The target is a bacterial protein described only as a cytoplasmic protein.

Target sequence: MHVIRKEPFDTAKTLYPNCADALDDTYKALKKTQATTPEELKAVFPSLDNFKYVDKWYVIDIGGNTLRLIAFIEFSGGKCFIKHIVTHSEYDTITAGYRSKKIKR

Starting binder sequence: GKSKKQLIREIEELAKVASPEARYIVELLLKMVEGVKGRSEDQLDDARAMREMYEHRYRKTGEEAYLKAAYLAADYYELVENMQ

Co-folded model of the target and the binder:
């Protein structure tokens, strides 16, 4: 796929050097895949799941349960737009923010 | 052409009036503009991909926020194209 952008992976490698190989592998696999459906992409990334709060957004685990990638994926154009690469605790904070935006003014 | 500051302002205003789903997708362009680094083919390719994505979303949904975002992505392409 066309992955927009590499920079979040490079930043995550600096912040979480223990995950550097897993981050590189994830980036390479995303660039290489020709998956046209979520089911095909799940064959490449078994941890692939829907992001609960926003349609067409997806979550992939990186380094087992250490990091989560959140991306908007438009399969028809083969494009993957990286929003976040974060720890599980940061992911919980981010998802609370998405949930609260539906309630807060 | 529009400046970085003007683009950021216009994208932020567009996100405020977009539907909840569209707002998150429009914010992808905001992140891209905030991170601009100077002229490069990678940034031009990314800007074109962003515009094409917004055009596709507009065709699928009819939501005007996506059409406006496509124009802003084109303005960003021009900004990058004119950088050193």
């Amino acid at each position: 796929m066309h992955v927009i952008r590499k920079e979040p992976f490079d930043t995550a490698k600096t912040l979480y050097p223990n995950c550097a190989d897993a981050l590189d592998d994830t980036y390479k696999a995303l660039k290489k895949t020709q998956a046209t459906t979520p089911e095909e992409l799940k064959a490449v990334f078994p941890s692939l799941d829907n992001f609960k709060y926003v349609d067409k957004w997806y979550v992939i685990d990186i380094g087992g349960n250490t990091l989560r990638l959140i991306a908007f994926i438009e399969f028809s154009g083969g494009k993957c737009f990286i929003k976040h690469i974060v720890t599980h605790s940061e992911y919980d904070t981010i998802t609370a923010g998405y949930r609260s935006k539906k309630i807060k003014r | 052409g529009k400046s970085k500051k003007q683009l950021i302002r216009e994208i932020e205003e567009l996100a405020k009036v977009a539907s909840p789903e569209a707002r998150y997708i429009v914010e992808l362009l905001l992140k891209m503009v905030e991170g601009v680094k100077g002229r490069s083919e990678d940034q031009l390719d990314d800007a074109r991909a962003m515009r094409e994505m917004y055009e596709h979303r507009y065709r699928k949904t009819g939501e005007e926020a996506y059409l406006k975002a496509a124009y802003l992505a084109a303005d960003y392409y021009e900004l990058v194209e004119n950088m050193q």

All structures and binding outcomes here are computed predictions, not measurements.

## Round 1

Q: Are E27Y and E52V worth making in the binder?

A: Probably not; binding is predicted to fall sharply. Glu27 on helix 2 and Glu52 on helix 3 form salt bridges with the target's Lys83 and Lys79, respectively. Neutral replacements cannot keep those pairings, and the variant has no reliable pose. The starting design remains the template, our best so far.

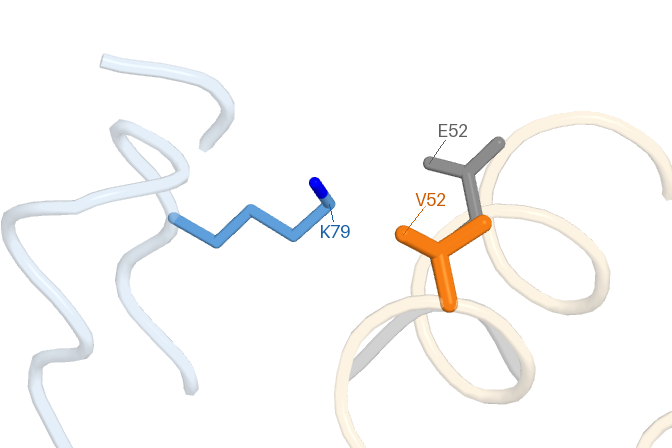
E52V overlaid on the template's pose near target Lys79, with the old side chain gray, the new one orange and target residues blue. These views use one predicted model apiece and draw its polar contacts as dashes; the text follows the consensus of the predictions, so the two can differ.

## Round 2

Q: Would Y24Q, G38Y and K68R help or hurt?

A: Hurt badly, the prediction says. Tyr24 on helix 2 rests against the target's Val54, Trp57 and Tyr98, while the binder's Gly38 (loop) and Lys68 (helix 4) make no lasting contact. That makes Y24Q the main suspect, though this round cannot separate the three.

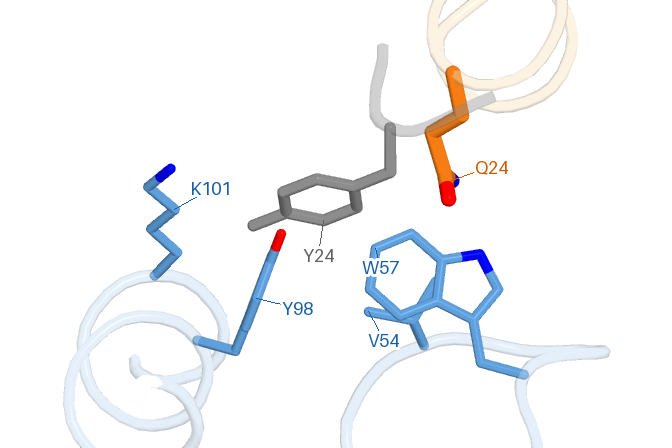
Y24Q beside target Val54, Trp57, Tyr98 and Lys101.

## Round 3

Q: Does Y24Q alone weaken binding?

A: Yes, predicted binding falls steeply, leaving no dependable pose. In its starting arrangement, the binder seems to rely on this aromatic ring lying against the patch around target Trp57.

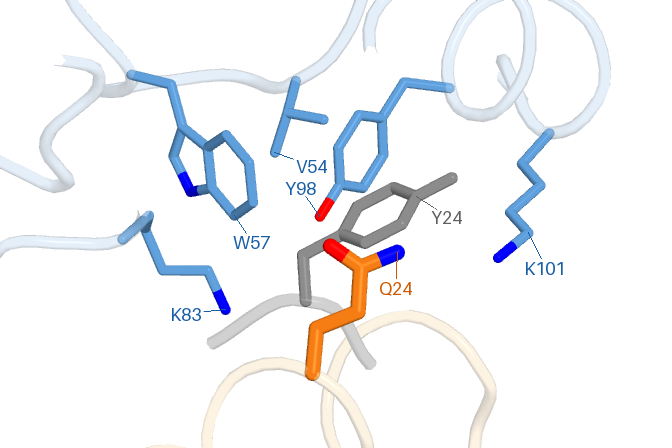
Y24Q with target Val54, Trp57, Lys83, Tyr98 and Lys101.

## Round 4

Q: Should D46H be avoided?

A: Yes, modelled binding drops heavily. Asp46 on helix 3 hydrogen-bonds to the target's His2 and lies against its Ile4 and Arg5. The variant's placement is uncertain, but a small acid plausibly suits this spot beside an arginine better than a bulkier, mostly neutral ring.

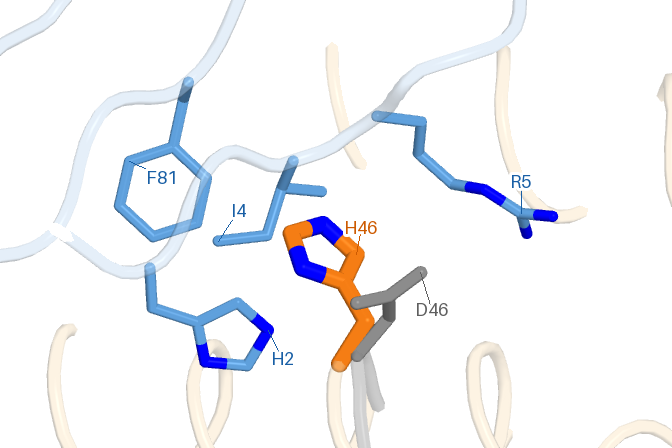
D46H overlaid on the template's pose near target His2, Ile4, Arg5 and Phe81.

## Round 5

Q: Is Y24Q worth pairing with H56N?

A: Probably not; a large loss of binding is expected. His56 on helix 3 leans on target Glu74, and no trustworthy pose shows what asparagine does instead. Y24Q alone could account for the drop.

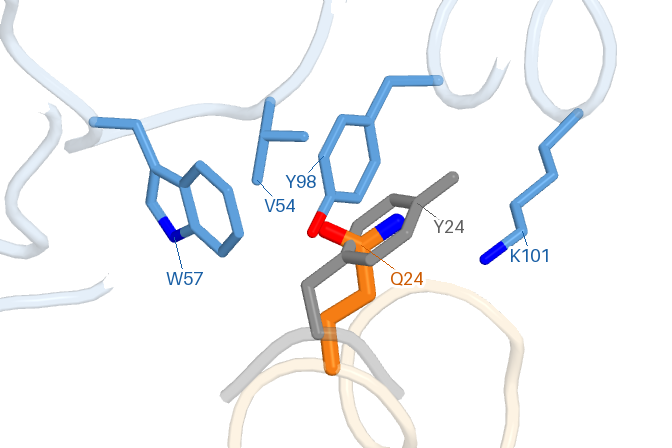
Y24Q near target Val54, Trp57, Tyr98 and Lys101.

## Round 6

Q: Would E21K help or hurt?

A: Hurt, by prediction. Glu21 on helix 2 only grazes target Asp55. Lysine looks like a natural partner for that acid, yet the variant finds no convincing pose. The contacts do not explain this result.

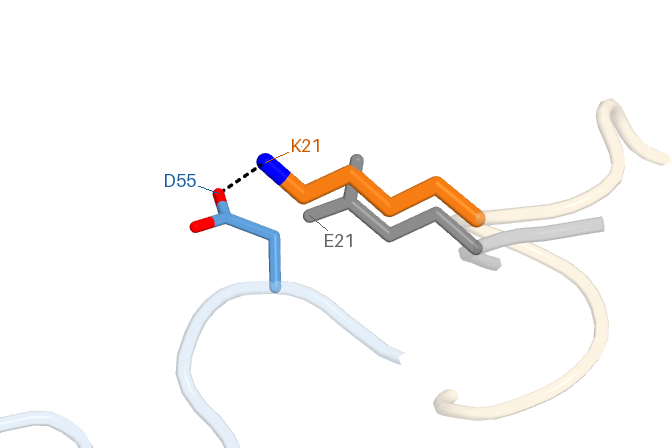
E21K beside target Asp55.

## Round 7

Q: Does K31E weaken binding?

A: No, it is predicted to strengthen it greatly. Lys31 on helix 2 brushes the target's like-charged Lys83, whereas Glu31 forms salt bridges with both target Arg5 and Lys83. Attraction probably replaces repulsion.

The pose also shifts. Binder Met50, Met53 and His56 gain contacts with target Ile4, Lys79 and Ser76, respectively, while binder Tyr24, Ile25 and Glu27 lose their links to target Tyr98, Trp57 and Lys83. This variant becomes the template.

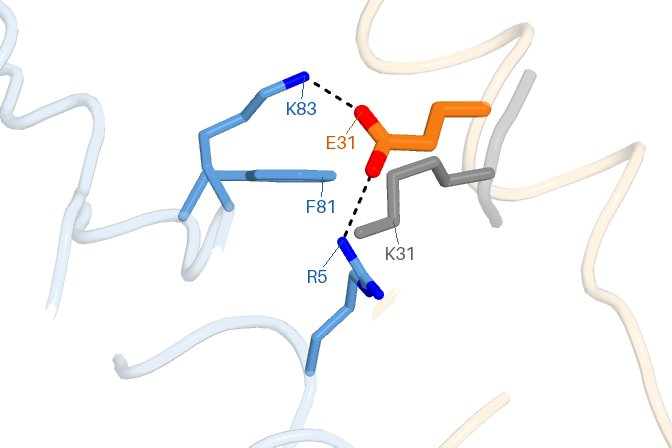
K31E with target Arg5, Phe81 and Lys83.

## Round 8

Q: Should D45Q and R57K be avoided?

A: Not necessarily; computed binding is about the same. On helix 3, Gln45 skims target His2 just as aspartate does. Lys57, like arginine, pairs with target Glu74 while sitting near the target's positive Lys56. The chemistry changes little, and neither mutation is kept.

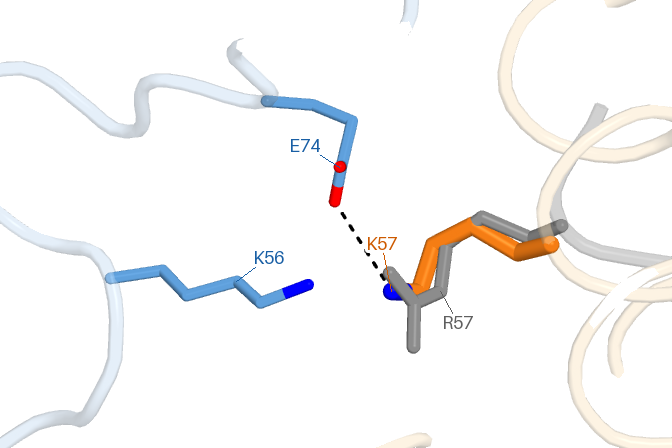
R57K near target Lys56 and Glu74.

## Round 9

Q: Are Y24K, H56Q and R57M worth making?

A: Probably, yes. A gain in binding is predicted. Met57 trades the salt bridge to target Glu74 for packing against it and removes a positive charge near target Lys56, which now pairs with binder Glu21. Gln56 loses histidine's hydrogen bond to target Ser76.

Lys24 hardly reaches target Val54, but that is Tyr24's only partner since the pose shifted, so the ring may now matter less. Relief of repulsion could explain the gain, though no mutation is isolated. All three enter the template.

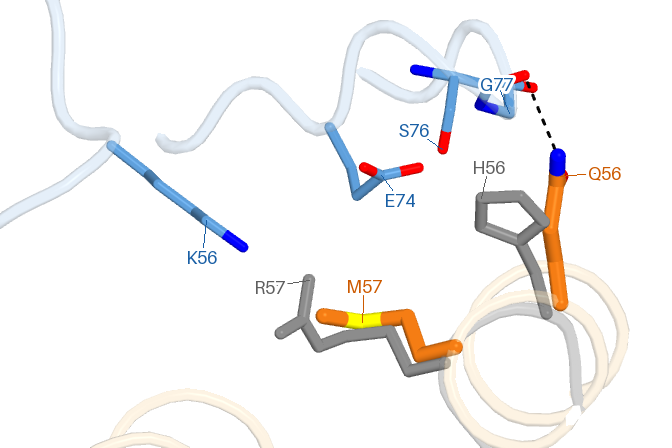
H56Q and R57M with target Lys56, Glu74, Ser76 and Gly77.

## Round 10

Q: Would D45E, A49L and K60I help or hurt?

A: Hurt severely, according to the prediction. All lie on helix 3. Asp45 just grazes target His2, but Ala49 nestles against target His2, Ile4 and Lys79, where leucine may not fit. Isoleucine cannot reproduce Lys60's salt bridge to target Glu74 or its hydrogen bond to target Ser76. With no reliable pose, the blame stays unassigned.

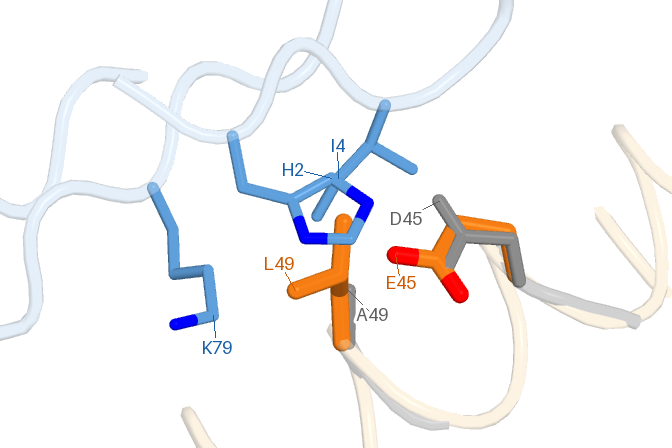
A49L and D45E overlaid on the template's pose near target His2, Ile4 and Lys79.

## Round 11

Q: Do M32L and Q56H weaken binding?

A: No, they strengthen modelled binding. Met32 on helix 2 touches only target Phe81, while the branched Leu32 also reaches target Ile4 and Arg5. Gln56 scarcely meets the target's Ser76 and Gly77, whereas the restored His56 rests on both, hydrogen-bonding to the serine and the glycine backbone. Either mutation could contribute, and both join the template.

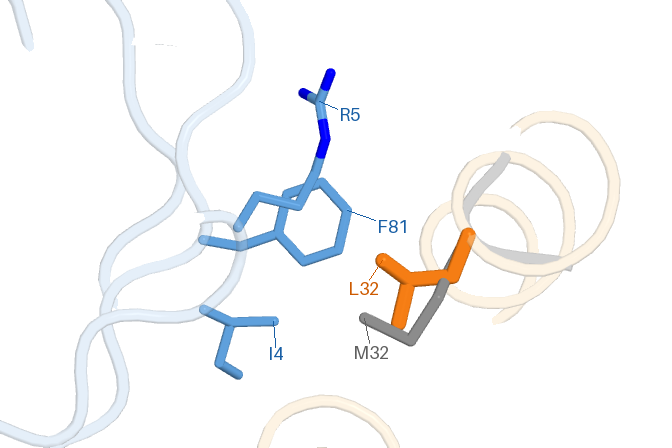
M32L with target Ile4, Arg5 and Phe81.

## Round 12

Q: Should I25Y, K37D and D45E be avoided?

A: Not necessarily; together they are predicted to be neutral. On helix 2, Tyr25 keeps isoleucine's contact with target Phe72 and adds hydrogen bonds to target Lys56 and Glu74. However, K37D removes the binder loop's salt bridge to target Glu7, and D45E loses the hydrogen bond that Asp45 now makes to target His2. Gains and losses may cancel, and the template stands.

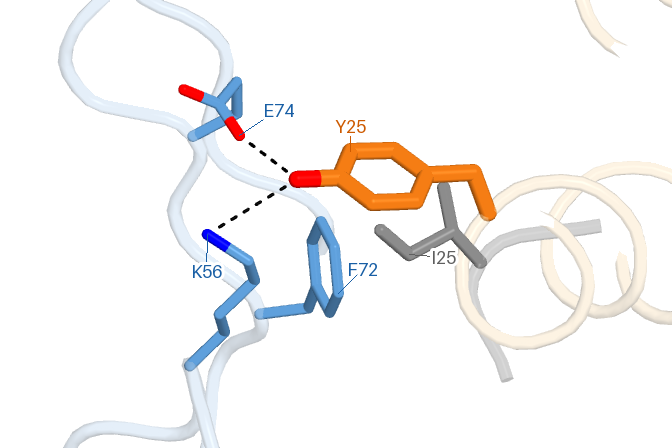
I25Y with target Lys56, Phe72 and Glu74.

## Round 13

Q: Are E21N, E31A and D45N worth a try?

A: Probably not; expected binding is far weaker. Three binder acids disappear. Asn21 loses the salt bridge to target Lys56, Ala31 loses those to target Arg5 and Lys83, and Asn45 loses the hydrogen bond to target His2. Round 7 suggests that Glu31 matters, but its share here is unknown.

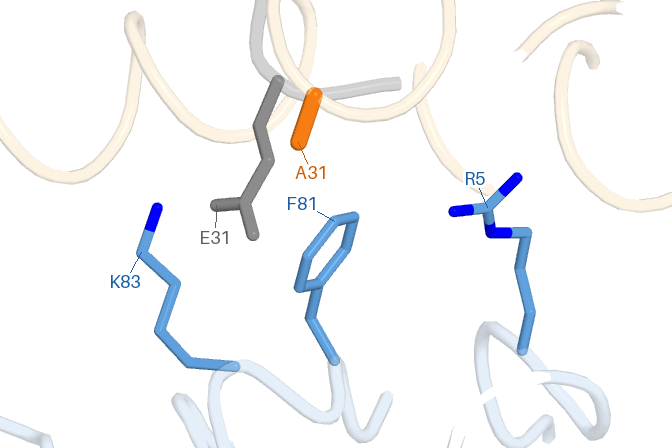
E31A near target Arg5, Phe81 and Lys83.

## Round 14

Q: Would L28F, E52Q and H56S help or hurt?

A: Hurt; computed binding falls. Phe28 on helix 2 keeps leucine's contacts with target Phe72, Phe81 and Lys83 and adds target Trp57. Gln52 turns the salt bridge with target Lys79 into a hydrogen bond. Ser56 hydrogen-bonds to target Glu74 and Ser76 but lets go of target Gly77. The lost charge and histidine packing may outweigh the new contacts.

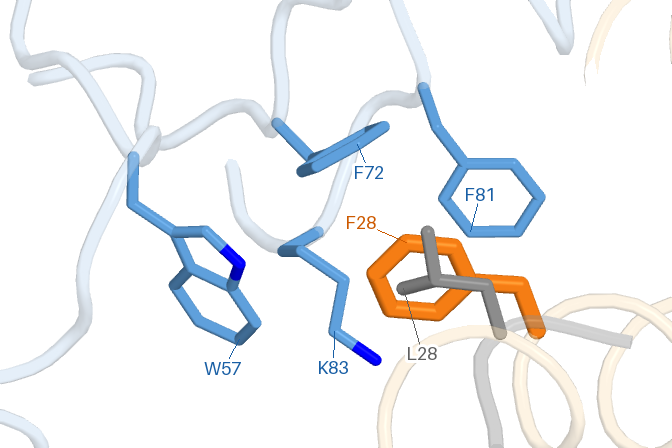
L28F with target Trp57, Phe72, Phe81 and Lys83.

## Round 15

Q: Do E31Y and M57T weaken binding?

A: Yes, they are predicted to. Tyr31 lies against the target's Arg5, Phe81, Lys83 and Arg105, hydrogen-bonding to the last one's backbone, but forfeits both salt bridges. The shorter Thr57 no longer reaches target Glu74. Charge may suit the basic patch better than bulk does, although M57T could also explain the loss.

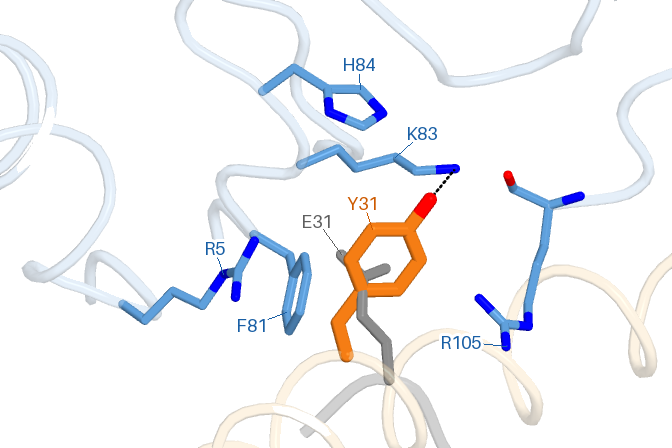
E31Y among target Arg5, Phe81, Lys83, His84 and Arg105.

## Round 16

Q: Should M53E and H56Y be avoided?

A: Yes, predicted binding drops sharply and the pose becomes uncertain. Met53 on helix 3 covers target Phe72 and Lys79. Glutamate might pair with the lysine, but would put a charge against a nonpolar ring. Tyrosine may be too long to copy His56's hydrogen bonds to target Ser76 and Gly77.

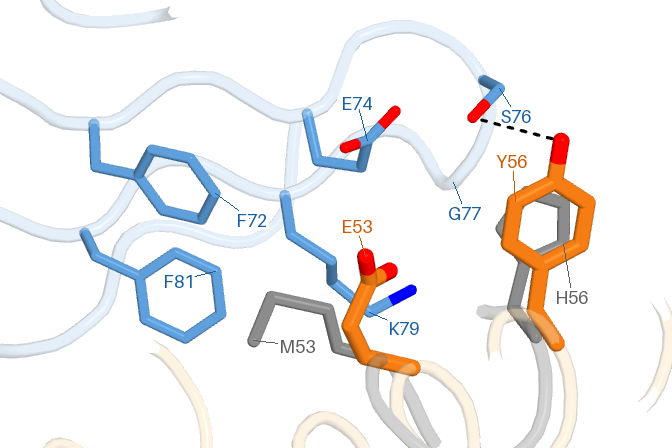
M53E and H56Y near target Phe72, Glu74, Ser76, Gly77, Lys79 and Phe81.

## Round 17

Q: Is L32R worth making?

A: Probably not; modelled binding falls a long way. Arg32 keeps contact with target Phe81, but swaps leucine's packing on target Ile4 and Arg5 for hydrogen bonds to the backbone of target Ile4 and Ile82. Binder Glu31 loses its bridge to target Arg5. Although binder Lys24 and Asp42 gain salt bridges, a long positive side chain seems ill suited to this nonpolar spot with basic neighbors.

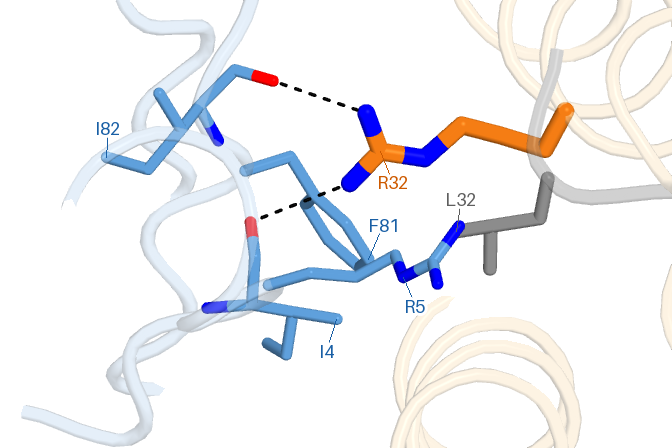
L32R with target Ile4, Arg5, Phe81 and Ile82.

## What the target wants

The best design is the round 11 template. It carries Y24K, K31E, M32L and R57M and is predicted to bind far better than the start.

Final binder sequence: GKSKKQLIREIEELAKVASPEARKIVELLLELVEGVKGRSEDQLDDARAMREMYEHMYRKTGEEAYLKAAYLAADYYELVENMQ

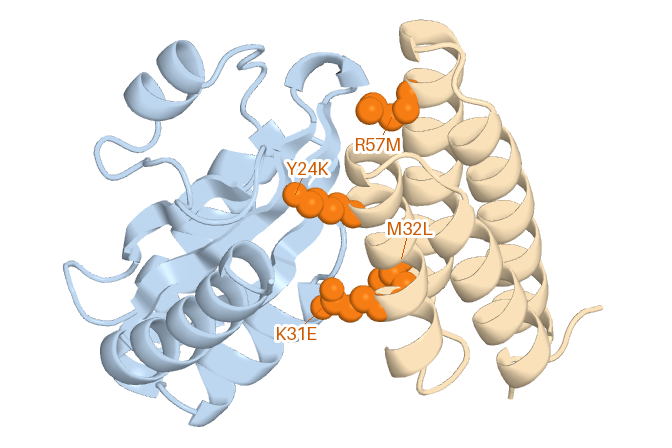
The final complex, with the target pale blue, the binder pale orange and side chains that differ from the start as orange spheres.

The predictions favor a nonpolar center on binder helices 2 and 3. There, Ile25, Leu28, Leu32, Met50, Met53 and a small Ala49 cover the target's strand residues Ile4, Phe72 and Phe81.

Around that center, they favor acids facing the target's basic residues. The clearest case is binder Glu31, bridging target Arg5 and Lys83, and binder Asp46 beside target Arg5 is also supported by a single mutation. Combined mutations give less certain support to binder Glu21 and Glu52, facing target Lys56 and Lys79. The same holds for the binder's hydrogen-bonding His56, neutral Met57 and positive Lys60, which meet the target between its Glu74 and Gly77.

The predictions argue against a positive charge at binder position 31 or 32 and against histidine at 46, and more tentatively against bulk at 49 or charge at 53. They also favor keeping binder Tyr24 as long as the pose holds it against the target's Trp57 and Tyr98.